The starting design is a 69-residue helical minibinder that rests its first and third helices against a HIT family hydrolase from the Bacteroidota/Chlorobiota group.

Target sequence: MSSIFTKIINGEIPCHKVAETEHYFAFLDIAPFVEAHTLVIPKREVDYIFDLTDEELSGLICFAKRVAKAIEEVTGCPRMALAVMGLEVPHAHIHLGPIRSEGDFRPENRAKTPPTSDELAETARKIRSVYERDNR

Starting design: SEDAFRALYRLYVAARNGARYLGDDGVPPPSMDFFDEIKDLIEDPKLLEALREVAEQYVERFRELRRRR

The two are predicted to dock like this:
Amino acid sequence: MSSIFTKIINGEIPCHKVAETEHYFAFLDIAPFVEAHTLVIPKREVDYIFDLTDEELSGLICFAKRVAKAIEEVTGCPRMALAVMGLEVPHAHIHLGPIRSEGDFRPENRAKTPPTSDELAETARKIRSVYERDNR
Amino acid sequence: SEDAFRALYRLYVAARNGARYLGDDGVPPPSMDFFDEIKDLIEDPKLLEALREVAEQYVERFRELRRRR
Repeated sequence: MSSIFTKIINGEIPCHKVAETEHYFAFLDIAPFVEAHTLVIPKREVDYIFDLTDEELSGLICFAKRVAKAIEEVTGCPRMALAVMGLEVPHAHIHLGPIRSEGDFRPENRAKTPPTSDELAETARKIRSVYERDNR
Repeated sequence: SEDAFRALYRLYVAARNGARYLGDDGVPPPSMDFFDEIKDLIEDPKLLEALREVAEQYVERFRELRRRR
């Protein structure tokens, strides 16, 4: 049975895509800890991020770096946070979020009133535009 | 669609409640009871089945992780 993230990659479940390569995929979290909270995933379904091969893990983090740079430009943040947790979804994923203080990127911050789909679509469009400009 | 994203938010809430179940014996085990609200939001049968599969994965994952404690 494929994970929710595999269903998103395959178009079975909708998302707000930020970037995609042959092996990796990035999209907005619908219940963000912070504005522009983004999930970065391998297309190959592996539950635990530390079960990825070294090559896959290296490629994933380098892709996450490219996505983070686009988010940074769009949001003007002083820093990008990066986190791995992995209990809720059985598909390896990296959380990215712009922060101005260390308290900005915590699970407790998840929006109780989630952004609208239109708001997320606009955020994704801005990030995708910068990513594509810089990574063609 | 907006209804699809409201359904996904309900799945997120179910996953968070499952994570609370992992850490707190007072939280009841997750079940599919919440999925009735999702059925009402989604007319596309392919999307509804995909969401049902995810919901079932979430319920089973948290029960399995709790057993491994």

All structures and effects on binding described here are computed predictions, plausible but unmeasured.

On binder helix 1, Phe5 lies among target Pro14, Cys15, His16, Ile30 and Ser117. Binder Leu8, Leu47, Ala50 and Leu51 gather around target Ile13. On helix 3, Glu53 and Arg61 form salt bridges with target Lys7 and Asp47, respectively. Each design is made from, and compared with, the best so far, called the parent sequence. All substitutions are in the binder.

The first design changes tyrosine 12 to threonine and glutamine 57 to phenylalanine. The tyrosine touches target Ala31 and hydrogen-bonds to Arg110, while the glutamine touches target Met1 and hydrogen-bonds to the Ser2 backbone. Predicted binding is about unchanged. Thr12 only grazes the target, and Phe57 rests on target Met1 and Pro90, where nonpolar contact may offset the lost hydrogen bonds.

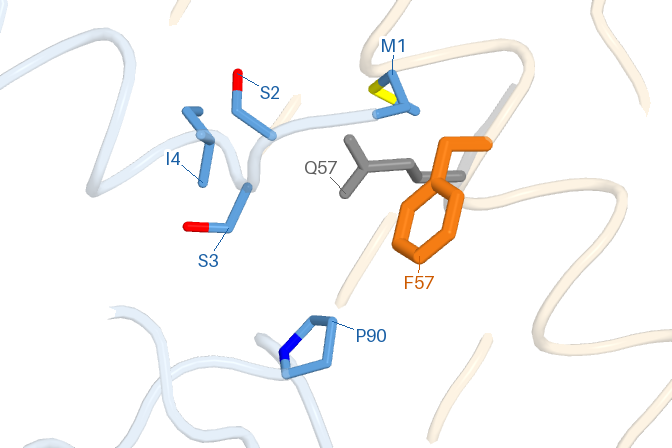
Glutamine 57 to phenylalanine near target Met1, Ser2 and Pro90, with the old side chain gray, the new one orange and target residues blue. Each close-up shows one of several predicted models, with close polar atoms joined by dashes; the text goes by what most predictions agree on, which may be fewer bonds.

Leucine 47 to valine shortens a helix 3 side chain that meets target Ile13. This design is expected to be a much weaker binder. Val47 loses that contact and only brushes target Glu12, suggesting that hydrophobic character is not enough here without leucine's reach.

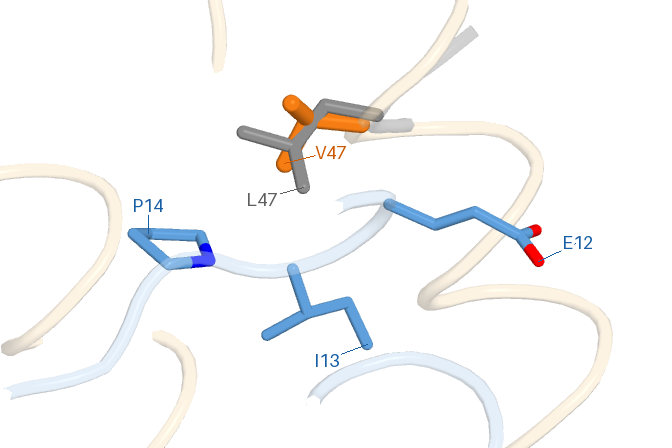
Leucine 47 to valine beside target Glu12, Ile13 and Pro14.

Arginine 61 to glutamate reverses the charge of a residue that pairs with target Asp47, touches Pro90 and hydrogen-bonds to the Gly86 and Leu87 backbone. A weaker binder is expected. Glu61 keeps only marginal contact with target Pro90, and the likely cause is that its carboxylate can neither pair with an aspartate nor donate those hydrogen bonds.

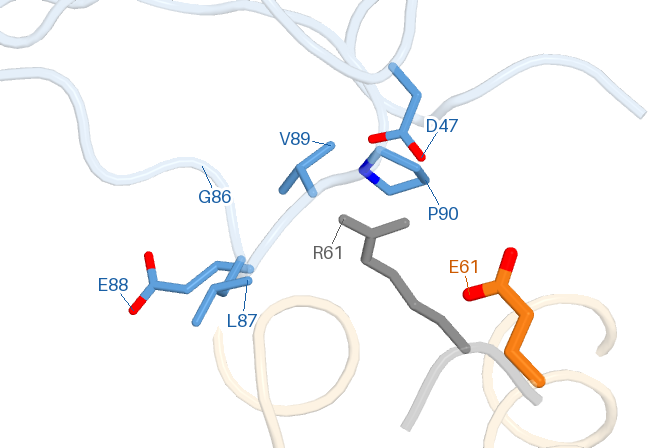
Arginine 61 to glutamate near target Asp47, Gly86, Leu87 and Pro90.

Aspartate 40 to glutamate lengthens a helix 2 residue with no lasting target contact. The result is expected to be a stronger binder and becomes the parent sequence. Glu40 also stays off the target, so contacts do not explain the gain, although glutamate generally suits helices better.

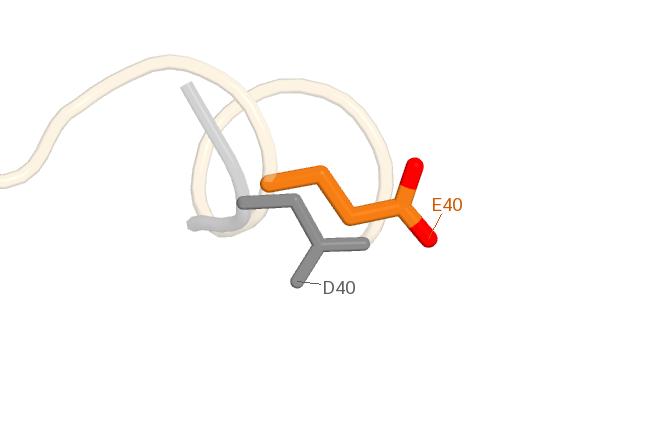
Aspartate 40 to glutamate, with no target residue close enough to draw.

The next design combines tyrosine 12 to arginine, leucine 51 to phenylalanine and glutamate 53 to proline. The original residues meet target Ala31 and Arg110, Ile13, and Met1 and Lys7, respectively. Binding is expected to be much weaker. Arg12 forms salt bridges with target Asp29 and Glu88, and Phe51 stays on target Ile13, but binder Leu47 loses its contact there. Pro53 gives up the salt bridge to target Lys7 and may distort helix 3, though its effect is not isolated.

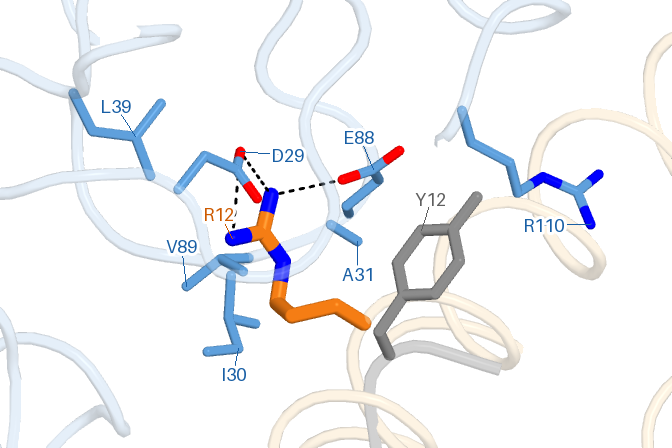
Tyrosine 12 to arginine among target Asp29, Ala31, Glu88 and Arg110.

Tyrosine 9 to arginine replaces a helix 1 residue that touches target Ala31, Lys112 and Pro114 and hydrogen-bonds to the Ala111 and Lys112 backbone. The design is expected to be a weaker binder. Arg9 bonds instead to the backbone of target Ile30 and Pro115, and lies against Ile30 and Pro114. In this sequence, these contacts apparently fall short of replacing the tyrosine's.

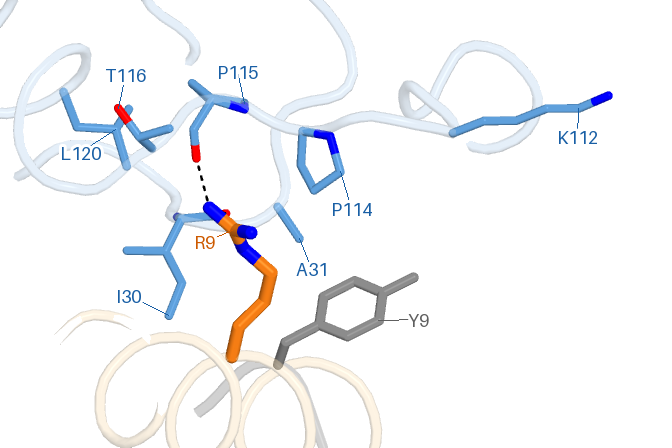
Tyrosine 9 to arginine near target Ile30, Lys112, Pro114 and Pro115.

Glutamate 2 to glutamine is paired with leucine 8 to valine. The glutamate touches target Thr116 and hydrogen-bonds to the Ser117 backbone, and the leucine meets target Ile13. The pair is expected to bind about as well as the parent sequence and is not retained. Gln2 preserves the hydrogen bond, which seems not to require a charge, while Val8 shifts to target Ile30.

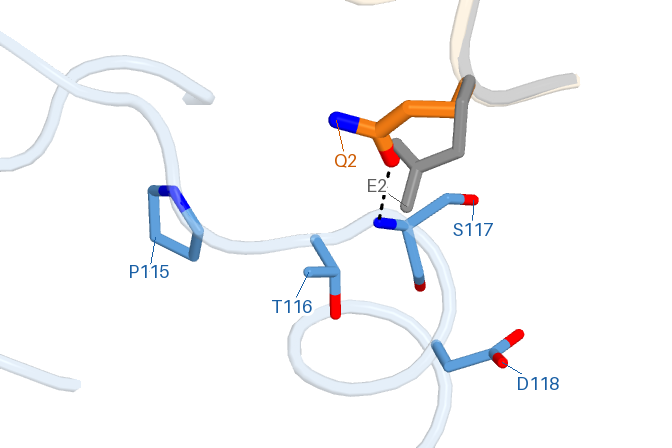
Glutamate 2 to glutamine beside target Thr116 and Ser117.

Valine 54 to alanine trims a helix 3 residue lying against target Ile4 and Lys7. Weaker binding is predicted. Ala54 reaches only the isoleucine, probably leaving this patch underfilled, and binder Tyr12 also loses its hold on target Arg110.

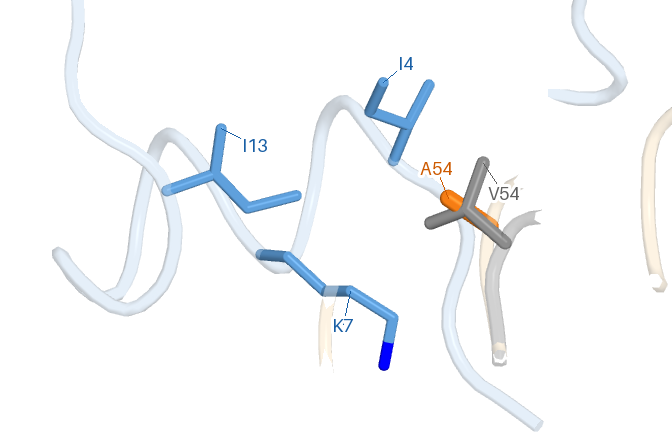
Valine 54 to alanine near target Ile4, Lys7 and Ile13.

Phenylalanine 5 to asparagine, leucine 47 to arginine and glutamate 53 to aspartate together alter the partners of the target's Pro14 patch, Ile13 and Lys7. A far weaker binder is expected, and it cannot be placed reliably on the target. Making two hydrophobic contacts polar is a plausible cause, but the individual effects cannot be separated.

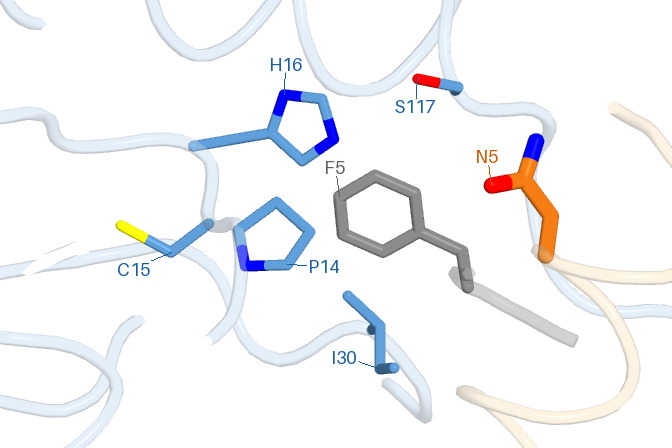
Phenylalanine 5 to asparagine, with target Pro14, Cys15, His16, Ile30 and Ser117.

Leucine 8 to tyrosine puts an aromatic ring at a position that touches target Ile13. This is expected to give a much weaker binder. Tyr8 contacts target Ile30 instead. Because valine makes the same switch without an evident penalty, the ring's bulk or its hydroxyl is the likelier problem.

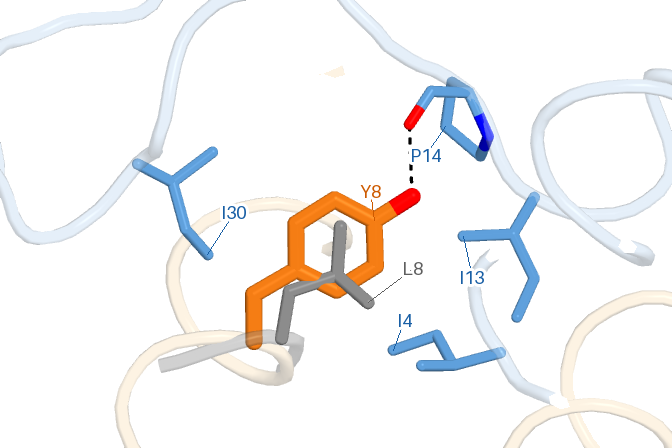
Leucine 8 to tyrosine among target Ile4, Ile13, Pro14 and Ile30.

Another design changes arginine 16 to glycine, aspartate 25 to glutamate and glutamate 43 to aspartate. The arginine grazes target Glu88, while the two loop residues have no stable target contact. It is expected to be a weaker binder. Gly16 only skims target Glu88 and Arg110, and the loop residues remain unengaged. Contacts explain little, although glycine may loosen helix 1.

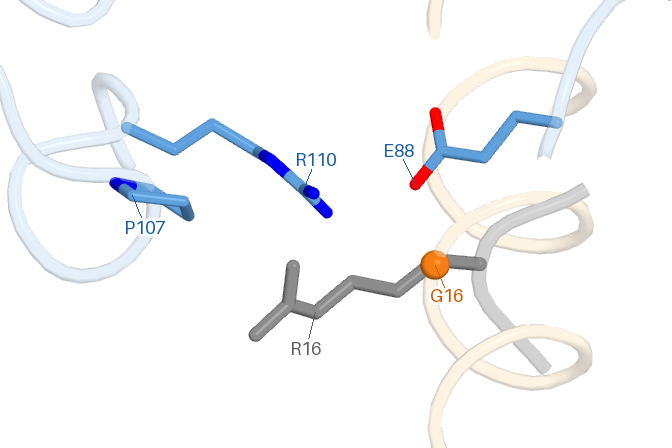
Arginine 16 to glycine near target Glu88, Pro107 and Arg110.

Leucine 22 to methionine alters a helix 1 contact with target Leu87. The prediction is for a weaker binder. Met22 hardly meets that residue, perhaps because its flexible chain settles less readily than branched leucine.

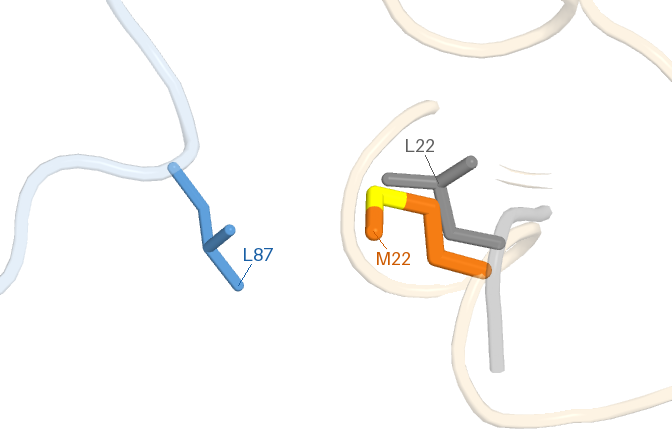
Leucine 22 to methionine beside target Leu87.

Alanine 4 to lysine, tyrosine 9 to glutamate and arginine 16 to methionine all fall on helix 1. The alanine and arginine lightly touch target Pro14 and Glu88, respectively, and the tyrosine bonds to the backbone of target Ala111 and Lys112. Together they are expected to weaken binding. Lys4 now rests on target Pro14 and Met16 on target Arg110, but Glu9 keeps only target Pro114. Losing the tyrosine's interactions may outweigh the added packing.

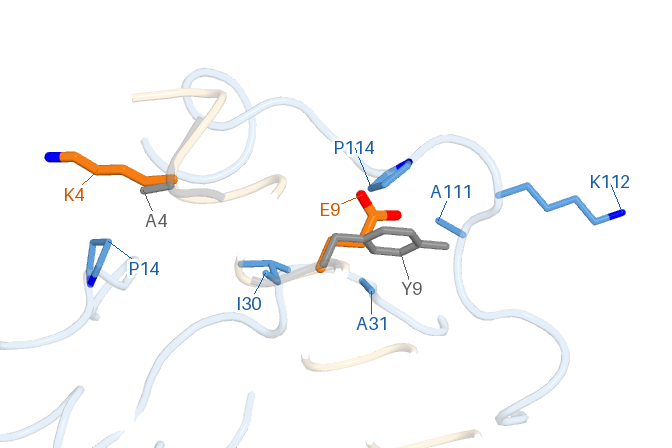
Tyrosine 9 to glutamate and alanine 4 to lysine, with target Pro14, Ala111, Lys112 and Pro114.

Arginine 61 to isoleucine places a hydrophobic residue where the parent sequence engages target Asp47 and Pro90. This design is expected to be a weaker binder. Ile61 makes no persistent contact, which, together with the glutamate result, suggests that the site needs length and positive charge.

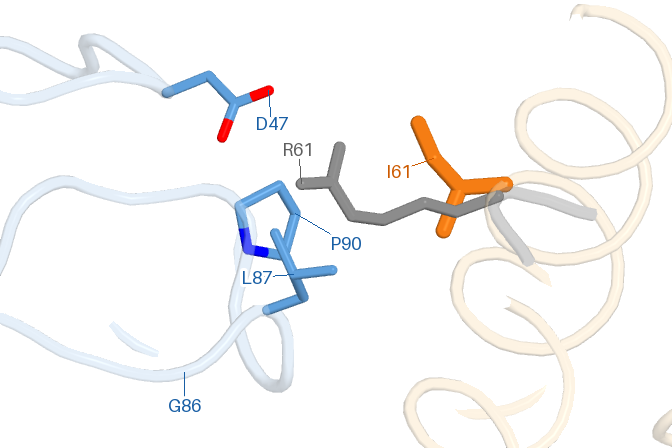
Arginine 61 to isoleucine near target Asp47 and Pro90.

Tyrosine 9 to arginine returns, now with aspartate 3 to asparagine and lysine 39 to glutamate. Of the original residues only the tyrosine engages the target, at Ala31, Ala111, Lys112 and Pro114. The combination is expected to be a stronger binder, and all three substitutions enter the parent sequence. Arg9 again bonds to the backbone of target Ile30 and Pro115, while Asn3 and Glu39 stay off the interface. Binder Leu8 gains target Ile30, and binder Arg16 gains target Glu88 but approaches the like-charged target Arg110, which binder Tyr12 releases. Since Arg9 alone is unfavorable, the gain seems to depend on its companions in a way the contacts do not explain.

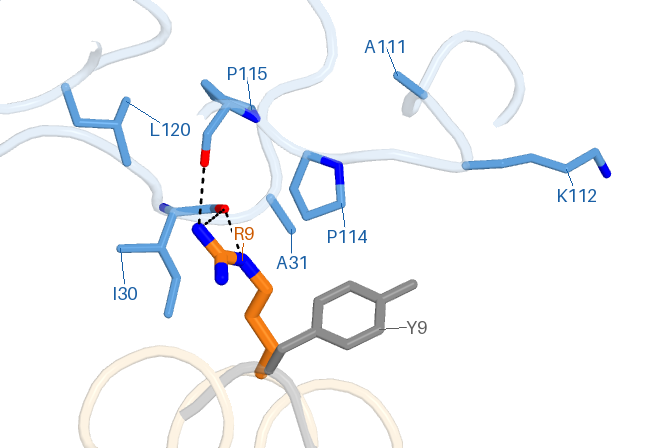
Tyrosine 9 to arginine among target Ile30, Ala111, Lys112, Pro114 and Pro115.

Leucine 8 to isoleucine is combined with isoleucine 42 to valine. The leucine now touches target Ile13 and Ile30, whereas position 42 is in a loop without steady contact. A stronger binder is expected, and both substitutions are carried forward. Ile8 keeps both partners and adds target Pro14, while Val42 remains unengaged. A closer hydrophobic fit is the likely reason, though the loop substitution may contribute.

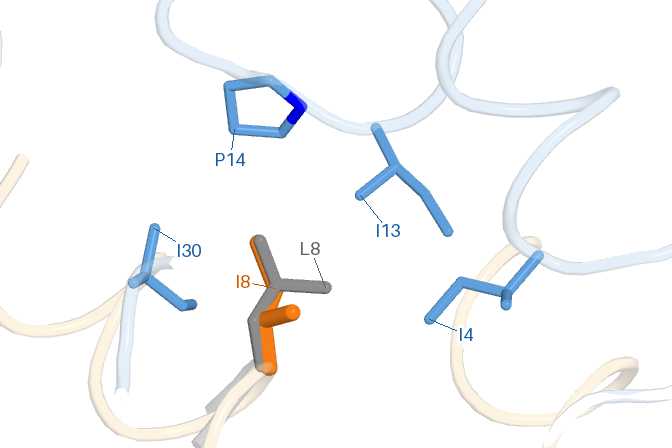
Leucine 8 to isoleucine among target Ile13, Pro14 and Ile30.

Glutamate 2 to lysine, leucine 47 to isoleucine and leucine 51 to phenylalanine change the partner of target Thr116 and Ser117 and two partners of target Ile13. The design is expected to be a much weaker binder. Lys2 leaves the target, Ile47 only brushes target Glu12, and Phe51 retains target Ile13. Position 47 echoes the valine result, suggesting that beta-branching fits poorly there, but all three substitutions may share the cost.

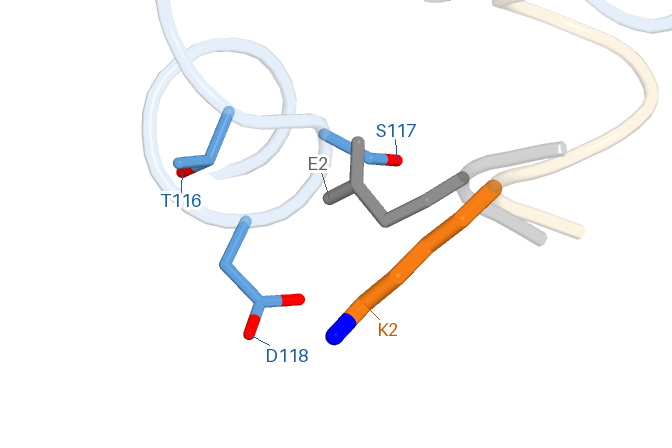
Glutamate 2 to lysine beside target Thr116, Ser117 and Asp118.

Glutamate 2 to histidine, valine 54 to tyrosine and glutamine 57 to serine are made together. The glutamate and glutamine bond to the target backbone at Ser117 and Ser2, and the valine meets target Ile4 and Lys7. Predicted binding is far weaker. Tyr54 adds target Ser3, and binder Tyr58 gains target Glu88 and Pro90, but His2 and Ser57 lose the backbone bonds. Those losses, or crowding by the new ring, may be responsible.

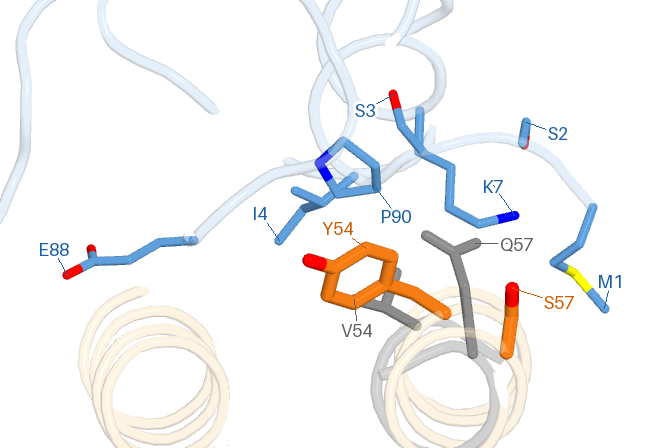
Valine 54 to tyrosine and glutamine 57 to serine, with target Met1, Ser2, Ser3, Ile4 and Lys7.

Valine 54 to isoleucine adds one carbon against target Ile4 and Lys7. The design is expected to be a comparable binder, and the parent sequence stands. Ile54 also reaches target Ser3, so the site appears to accept the extra size without rewarding it.

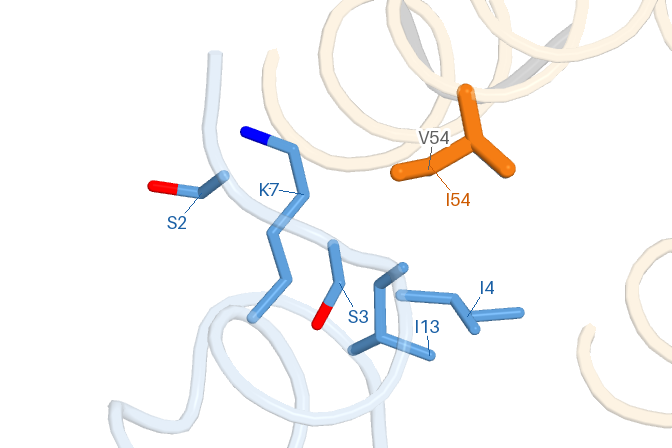
Valine 54 to isoleucine near target Ser3, Ile4 and Lys7.

The best design overall carries Asn3, Ile8, Arg9, Glu39, Glu40 and Val42. Its interface is modelled with confidence, and it is expected to be a much stronger binder than the starting design.

Final design: SENAFRAIRRLYVAARNGARYLGDDGVPPPSMDFFDEIEELVEDPKLLEALREVAEQYVERFRELRRRR

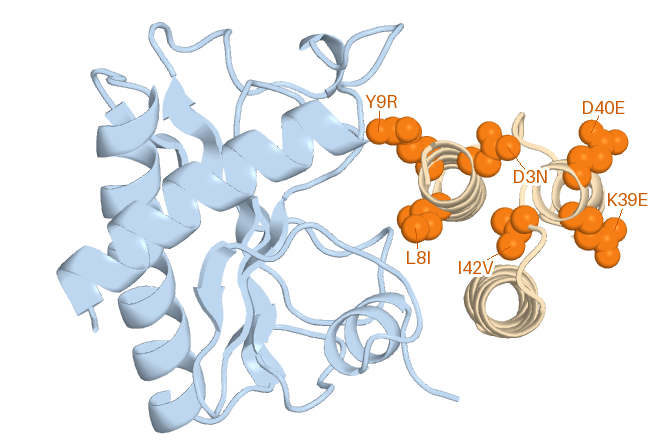
The final complex, with the target pale blue, the binder pale orange and side chains that differ from the start as orange spheres.

The predictions favor a binder that covers target Ile13, Pro14 and Ile30 with closely fitted hydrophobic residues: Phe5, an aliphatic residue such as isoleucine at position 8, and leucines at 47 and 51. They also favor valine or isoleucine at 54 against target Ile4 and Lys7, and leucine over methionine at 22. Around this core, they prefer arginine at 61 for target Asp47, and the best design keeps Glu53 opposite target Lys7, with positions 2, 9 and 57 hydrogen-bonding to the target backbone. Arg9 is favored only in the company of Asn3 and Glu39, while Glu40 helps from outside the interface. The substitutions to avoid are tyrosine at 8, beta-branched residues at 47, alanine at 54 and glutamate or isoleucine at 61. Combined substitutions also argue, less directly, against polar residues in the hydrophobic core and against proline or glycine within the contacting helices.